Student: What is the target, and where does the binder sit?

Tutor: It is a MEKHLA domain-containing protein from Pseudomonas. The site combines a strand near the end of the sequence with neighbouring loops and a helix.

Student: The target sequence, possibly just one domain of the protein, is: MLGPDLASRLLEIDEAYFRHTGKHLPMAIPGAPIDLQWVHERAPYGLLAHDGSDQPRFIYANEQAQKCFDYPLEDFIGLVSELSSPPTQRASRQYYLDRVRRAGYSFNYQGERFSRSGQTFQIFDGEIWELSPPGSVVRAGQASLFWLTEVEIKTAKHRH

The starting design, a 64-residue minibinder, is: MLRRIAYEFFREAFGDALERGNARLLRAVRERRDGRRYYVFEFEFVNEDGDIYIYKFRVPIRRR

Here is the predicted structure of the unmutated complex.
Amino acid sequence: MLGPDLASRLLEIDEAYFRHTGKHLPMAIPGAPIDLQWVHERAPYGLLAHDGSDQPRFIYANEQAQKCFDYPLEDFIGLVSELSSPPTQRASRQYYLDRVRRAGYSFNYQGERFSRSGQTFQIFDGEIWELSPPGSVVRAGQASLFWLTEVEIKTAKHRH
Amino acid sequence: MLRRIAYEFFREAFGDALERGNARLLRAVRERRDGRRYYVFEFEFVNEDGDIYIYKFRVPIRRR
Repeated sequence: MLGPDLASRLLEIDEAYFRHTGKHLPMAIPGAPIDLQWVHERAPYGLLAHDGSDQPRFIYANEQAQKCFDYPLEDFIGLVSELSSPPTQRASRQYYLDRVRRAGYSFNYQGERFSRSGQTFQIFDGEIWELSPPGSVVRAGQASLFWLTEVEIKTAKHRH
Repeated sequence: MLRRIAYEFFREAFGDALERGNARLLRAVRERRDGRRYYVFEFEFVNEDGDIYIYKFRVPIRRR
């Protein structure tokens, strides 16, 4: 069961995602009611958030992200988020962050990332979004989701 | 068998949906791209409103 601080953080992340996309975060059954525990514990995608400071630090990681990056949550929170990227990928990462600052949302976020043990892995089909509500003077940071495989999600017209 | 690999790979995330009949595996194949091999798995999900969603995953096959 999620603690109240994690649940509150995840709700903030999902609400911001909905503001930008019109959809909730991917769930175990598409279109099902939001299941924050599944997103945190079982989702096959990584979910991250960092604060809005001048050198952003991670403020949330789901268990998939903790696995890929090889950081338990308590060690993940507070890490400088730029350091999760290999030096050769930092310009590419900054490109996506700049797009989010201008537009509030960006897609096709992809590239190599760097685990604590020094292993690299590829992320696919990622999305990044601003956490601050429209009109807020508070810079709440940004969240992202990313997949460890290429993924395509299509809706089909249902039949009578 | 590729179908068993698909179910094993997604059991944690989607096992409940598969067990309840809200999801089924449509296709499982091997694919080669740029000298690397992949599994390609396509899942159909049906929500309570009857809407149909297709998830397609391309999963790298790691060397051992």

How do they meet?

Tutor: The binder's third strand pairs with the target's backbone from Glu150 to Ala156, while its helices and loops reach target Ala28, Ile29, Trp38 and Arg42. All structures and outcomes here come from computed predictions, not affinity measurements.

Student: The first mutant changes binder Glu12 to Ser, Phe14 to Ile, Asp51 to Trp and Arg58 to His. What happens?

Tutor: Glu12 has a backbone hydrogen bond to target Arg42, and Phe14 rests against target Ala28 and Trp38. Asp51 has no lasting contact, while Arg58 pairs backbones and forms a salt bridge with target Glu150. The mutant is expected to be a much weaker binder. No reliable complex emerges, and no single substitution can be blamed.

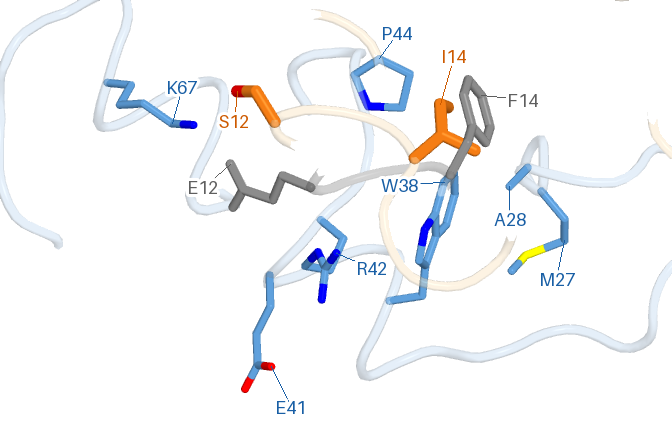
Binder Phe14 to Ile and Glu12 to Ser near target Ala28, Trp38 and Arg42, with old side chains gray, new ones orange and target residues blue. Each close-up shows one of several predicted models, with close polar atoms joined by dashes; only those that persist from model to model count as bonds in the text.

Student: What about Arg58 to Lys alone, at that salt bridge?

Tutor: It is expected to be about as strong a binder, so the starting sequence remains the working design. Lysine keeps the backbone bond and still lies against target Glu150. The salt bridge disappears, suggesting that it is dispensable.

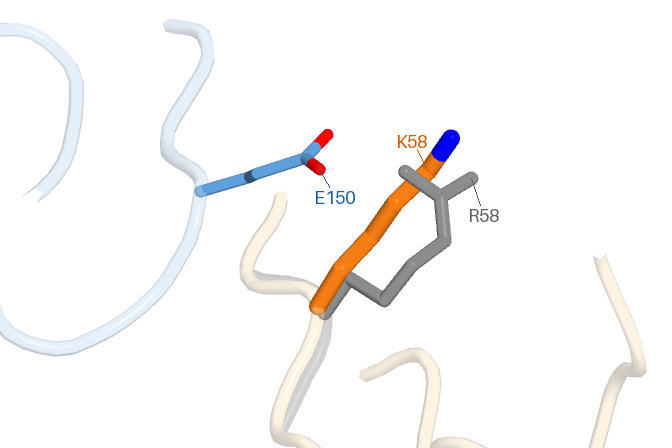
Binder Arg58 to Lys beside target Glu150.

Student: And Asp16 to Glu, Phe45 to Val, Glu48 to Asp and Lys56 to Arg?

Tutor: Binder Asp16 forms a salt bridge with target Arg42, Phe45 touches target Pro30, Glu48 has no regular partner, and Lys56 pairs backbones with target Glu152. This mutant is expected to be a stronger binder and becomes the working design. Val45 and Arg56 keep their predecessors' contacts, and binder Arg20 now meets target Ile29. Yet Glu16 trades the salt bridge for a spot near the like-charged target Asp35, so the contacts leave the gain unexplained.

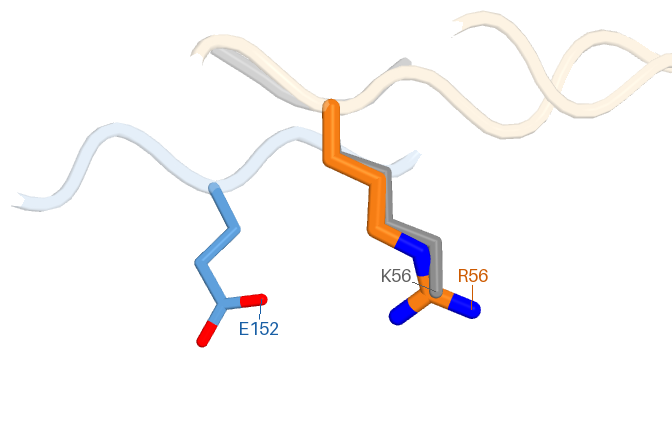
Binder Lys56 to Arg beside target Glu152.

Student: How does Tyr53 to Asp fare?

Tutor: This binder tyrosine lies against target Pro30. Expect a far weaker binder, with no dependable placement on the target. Aromatic rings stack well against proline, and a short, charged aspartate probably cannot replace that surface.

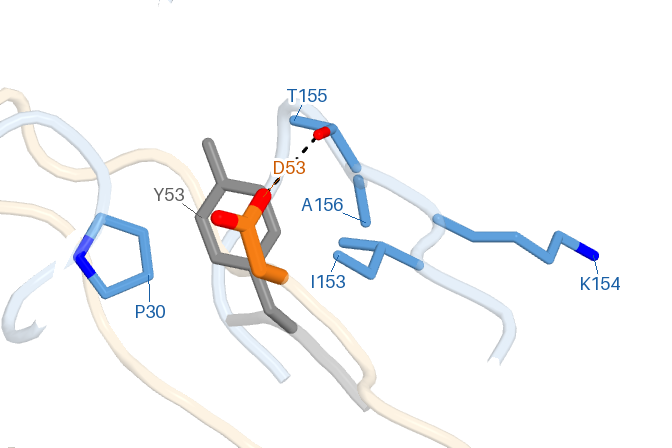
Binder Tyr53 to Asp near target Pro30 and Thr155.

Student: Suppose Phe9 goes to Gln, Phe14 to Arg, Arg33 to Gln and Asp51 to Ile.

Tutor: In the working design, Phe9 touches target Thr149, and Phe14 sits among target Ala28, Trp38 and Pro44. Arg33 forms a salt bridge with target Glu150; Asp51 has no partner. A much weaker binder is expected, and its position is uncertain. Replacing nonpolar rings with polar groups may be responsible, though the lost charge at 33 could contribute.

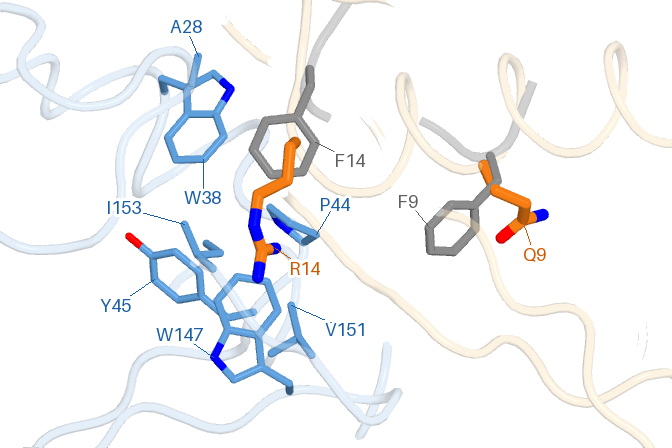
Binder Phe14 to Arg and Phe9 to Gln, overlaid on the earlier pose, near target Trp38, Pro44 and Trp147.

Student: What does Arg58 to Tyr do?

Tutor: The arginine still holds target Glu150 through backbone and side chain. With tyrosine, the design is expected to be a far weaker binder, and no convincing complex forms. Since lysine is tolerated without the salt bridge, this acidic spot probably prefers a flexible, positive side chain to a bulky neutral ring.

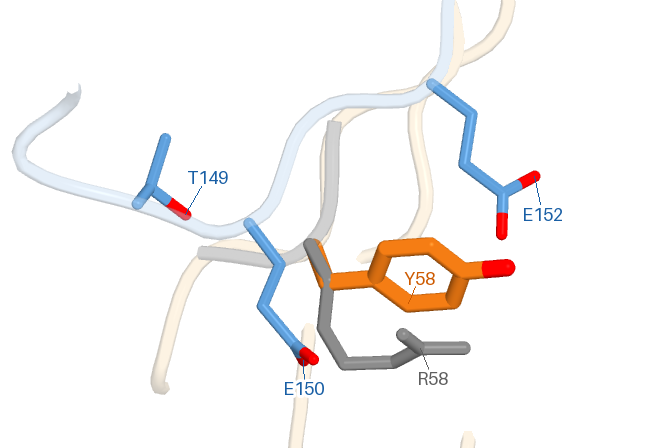
Binder Arg58 to Tyr near target Thr149, Glu150 and Glu152.

Student: Take Glu16 to Asp, Ala23 to Pro, Glu31 to Ala and Arg64 to Asp.

Tutor: Binder Glu16 lies near target Asp35, and the others have no consistent contact. The combination is expected to be a weaker binder. Asp16 only grazes target Trp38. Binder Arg56 gains a salt bridge with target Glu152, but contacts from binder Ala13, Arg20 and Val45 vanish. Proline might distort the binder's first strand, though nothing isolates it.

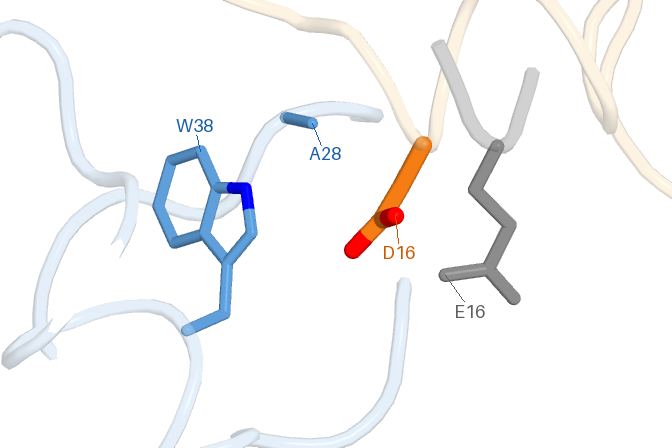
Binder Glu16 to Asp near target Ala28 and Trp38.

Student: What about Ile54 to Arg, Tyr55 to Ser, Arg56 to Glu and Arg58 to Glu?

Tutor: Binder Ile54, Arg56 and Arg58 pair backbones with target Lys154, Glu152 and Glu150 respectively, and Tyr55 covers target Pro30 and Ile153. This is expected to be a much weaker binder, without a trustworthy bound arrangement. Plausibly, the new glutamates repel the target's while serine leaves a nonpolar patch uncovered.

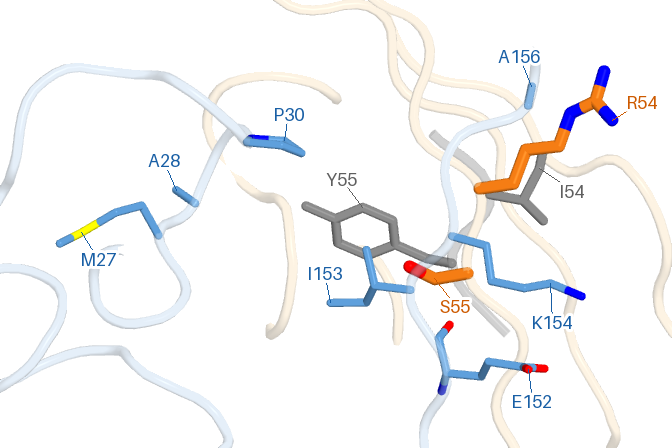
Binder Ile54 to Arg and Tyr55 to Ser, overlaid on the earlier pose, near target Pro30, Ile153 and Lys154.

Student: And returning Val45 to Phe?

Tutor: Binder Val45 touches target Pro30. The mutant is expected to be an equally good binder, more or less, so valine stays. Phenylalanine reaches the same proline while other contacts reshuffle. The earlier gain therefore probably owes little to this position.

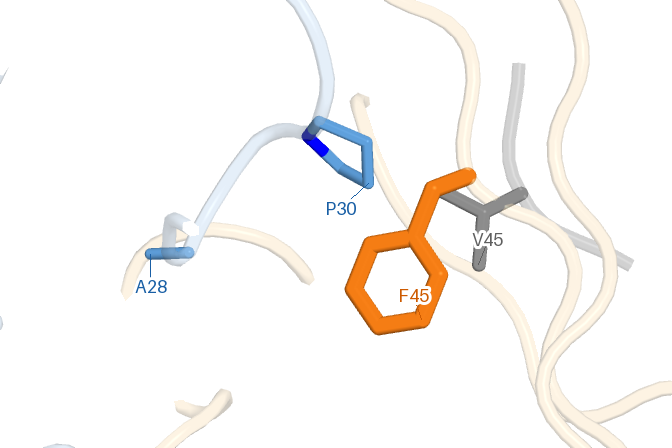
Binder Val45 to Phe near target Ala28 and Pro30.

Student: How about Arg56 to Phe?

Tutor: Binder Arg56 meets target Glu152 through its backbone. A binder of similar strength is expected, and arginine is retained. The backbone bond survives, and the ring leans on the glutamate. Positive charge seems optional here, unlike at position 58.

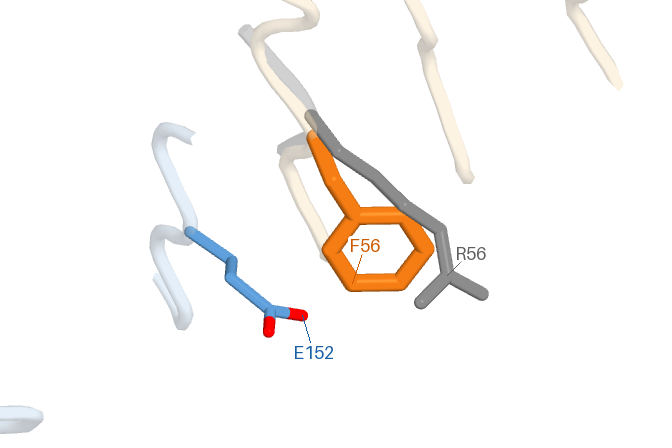
Binder Arg56 to Phe beside target Glu152.

Student: What comes of Asn22 to Gln?

Tutor: This binder loop residue touches target Ile29 in the starting design, but not in the working one. The mutant is expected to be a stronger binder and is carried forward. Glutamine brushes Ile29. Its extra length may help, but so faint a contact hardly explains the gain.

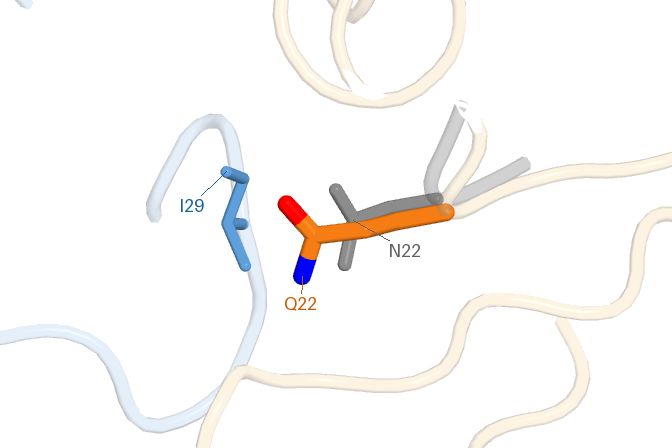
Binder Asn22 to Gln beside target Ile29.

Student: Consider Glu16 to Pro, Ala17 to Leu, Arg20 to Tyr and Phe57 to Tyr.

Tutor: Binder Glu16 and Arg20 now both lie against target Ile29, Ala17 skims target Ala28 and Ile29, and Phe57 meets target Val151. The result is expected to be a far weaker binder. Leu17 makes fuller contact and Tyr57 keeps Val151, but Pro16 and Tyr20 leave Ile29, and binder Asn47 loses a hydrogen bond to target Pro30. Proline and a bulkier residue 17 may shift the second helix.

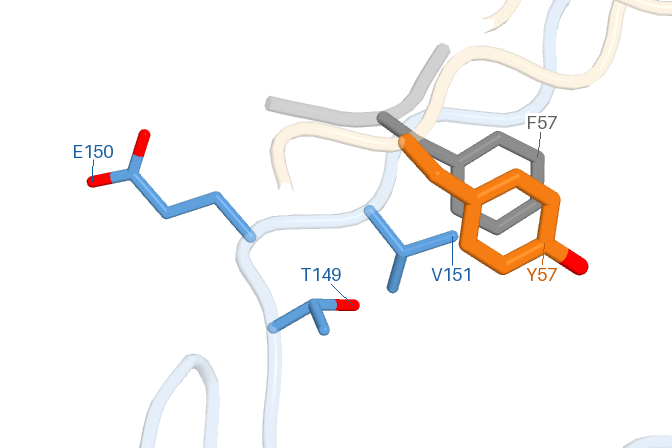
Binder Phe57 to Tyr near target Thr149, Glu150 and Val151.

Student: And Phe14 to Leu, Arg33 to Asn, Ile52 to Tyr and Ile54 to Phe?

Tutor: Binder Phe14 nestles among target Ala28, Trp38, Pro44 and Trp147, and Arg33 pairs with the charge of target Glu150. Ile52 and Ile54 bond to the backbone at target Ala156 and Lys154. Here a much weaker binder is expected, with no well-defined complex. Every mutant lacking Phe14 fares badly, hinting that its ring matters, but each carries other substitutions.

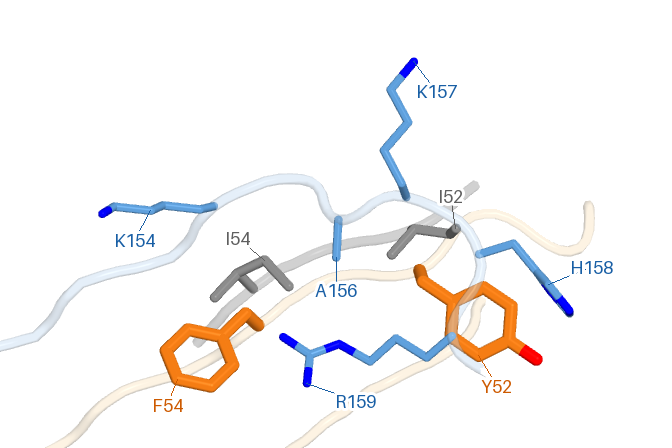
Binder Ile52 to Tyr and Ile54 to Phe near target Lys154, Ala156 and His158.

Student: What happens with Ala17 to Lys?

Tutor: The binder's alanine lightly touches target Ala28 and Ile29. Lysine is expected to make it a far weaker binder, and the prediction settles on no clear pose. A long, charged side chain probably fits poorly against this close, nonpolar loop.

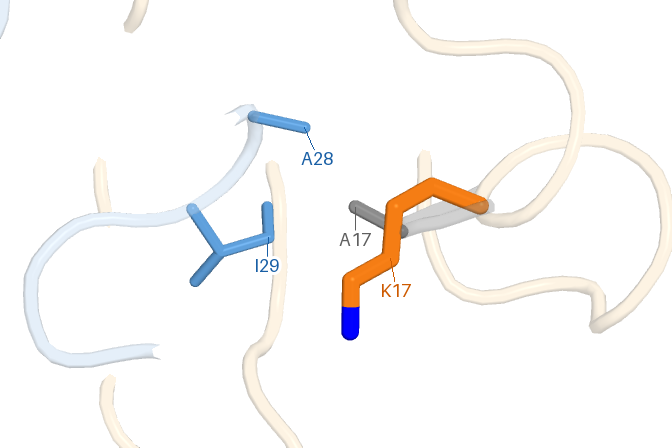
Binder Ala17 to Lys near target Ala28 and Ile29.

Student: What if Val45, beside target Pro30, becomes Leu?

Tutor: It is expected to be a comparable binder, so valine remains. Leucine keeps the proline contact, and binder Ile52 picks up target His158. Position 45 apparently accepts nonpolar side chains of several sizes.

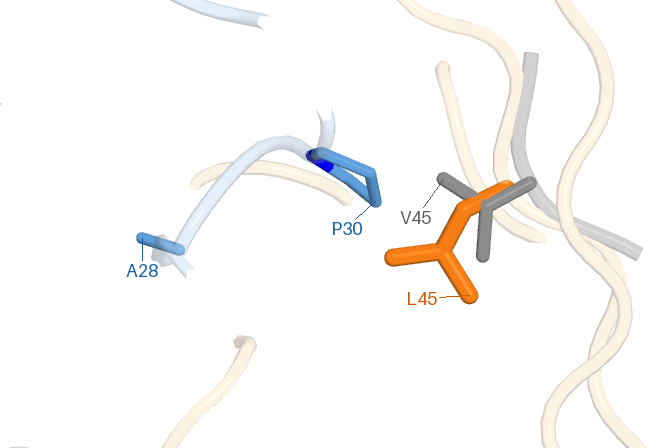
Binder Val45 to Leu near target Ala28 and Pro30.

Student: And Ile54 to Met?

Tutor: Binder Ile54 pairs backbones with target Lys154. The mutant is expected to be neither a stronger nor a weaker binder, and isoleucine stays. Methionine preserves the bond, which likely matters more than the exact side-chain shape.

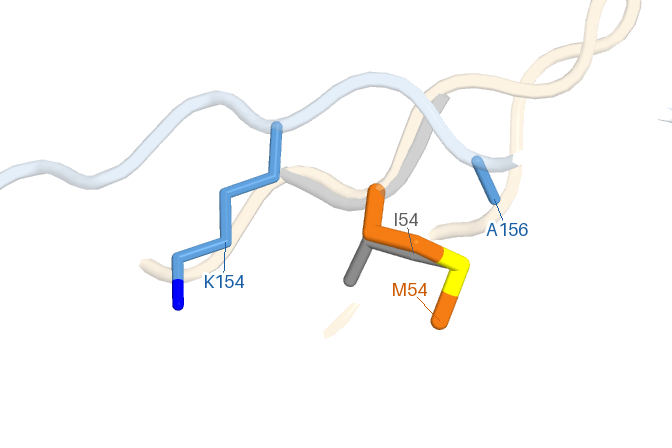
Binder Ile54 to Met near target Lys154 and Ala156.

Student: How does Ala13 to Arg turn out?

Tutor: Binder Ala13 touches target Pro44, and its backbone hydrogen-bonds to target Trp38. This mutant is expected to be a much stronger binder and becomes the working design. Arginine keeps Pro44 but loses that bond. Binder Glu16 now hydrogen-bonds to Trp38 and forms a salt bridge with target Arg42, while binder Phe9 regains target Thr149. The benefit may be indirect, with arginine reseating the helices so that its neighbours fit better.

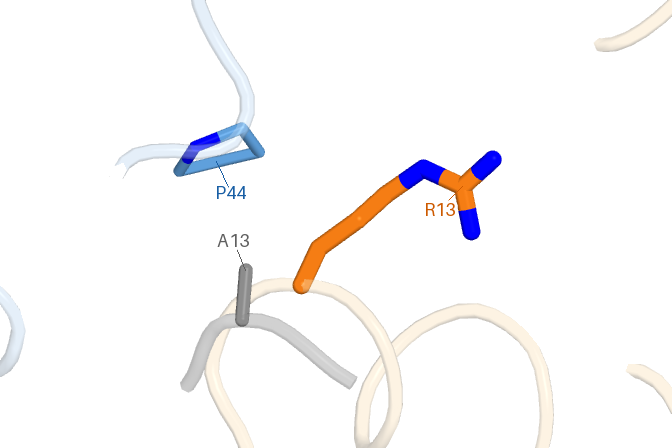
Binder Ala13 to Arg beside target Pro44.

Student: What about Asn47 to Met?

Tutor: Binder Asn47 hydrogen-bonds to the backbone of target Pro30. A far weaker binder is expected, so asparagine stays. Methionine lies against target Ile29 instead, while binder Phe14 loses target Trp38 and binder Val45 loses Pro30. The amide probably fixes the binder's alignment on this loop in a way nonpolar contact cannot.

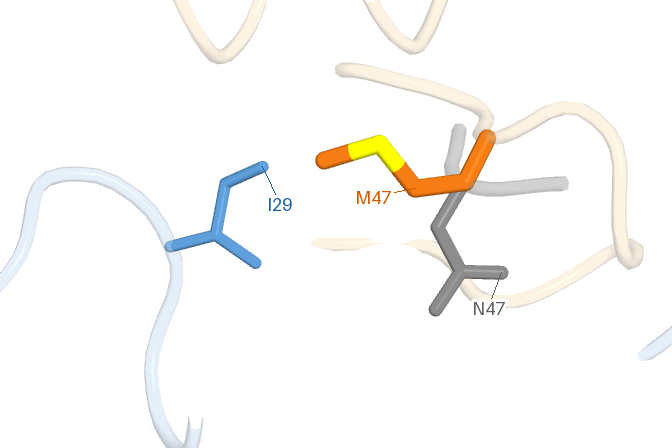
Binder Asn47 to Met beside target Ile29, with the old binder overlaid on the new pose.

Student: Which design is best overall?

Tutor: The one carrying Arg13, Glu16, Gln22, Val45, Asp48 and Arg56. It has a confidently predicted interface and is expected to be a much stronger binder than the starting design.

Its sequence is: MLRRIAYEFFRERFGEALERGQARLLRAVRERRDGRRYYVFEFEVVNDDGDIYIYRFRVPIRRR

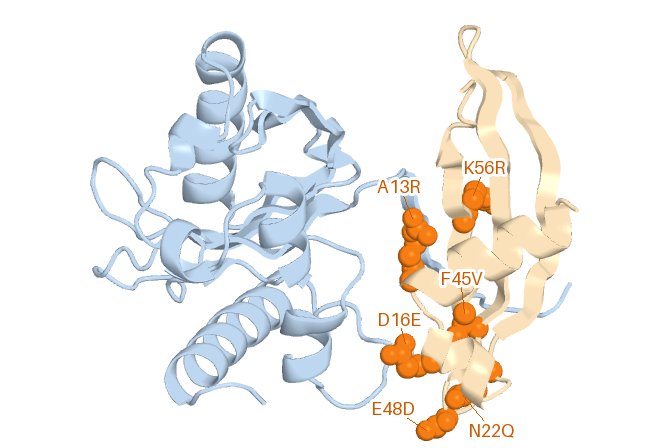
The final complex, with the target pale blue, the binder pale orange and side chains that differ from the start as orange spheres.

Student: So what does this target want?

Tutor: The predictions favor a binder strand pairing with target Glu150 through Ala156, with some side-chain freedom at binder positions 54 and 56 but a flexible positive residue at 58. Around target Pro30, they favor Tyr53, a nonpolar residue at 45 and the hydrogen bond from Asn47. On the helical side, they favor a small residue at 17, Gln22, and Arg13 against target Pro44, accompanied by Glu16 reaching target Trp38 and Arg42. Binder Phe14 and Tyr55 look worth keeping, though neither is changed alone.

They disfavor charge against the target's nonpolar loop, as with binder Lys17 or Asp53, a ring at 58, and trading Asn47's hydrogen bond for nonpolar contact. Acidic residues facing target Glu150 and Glu152 also look risky, though that evidence comes from combined substitutions.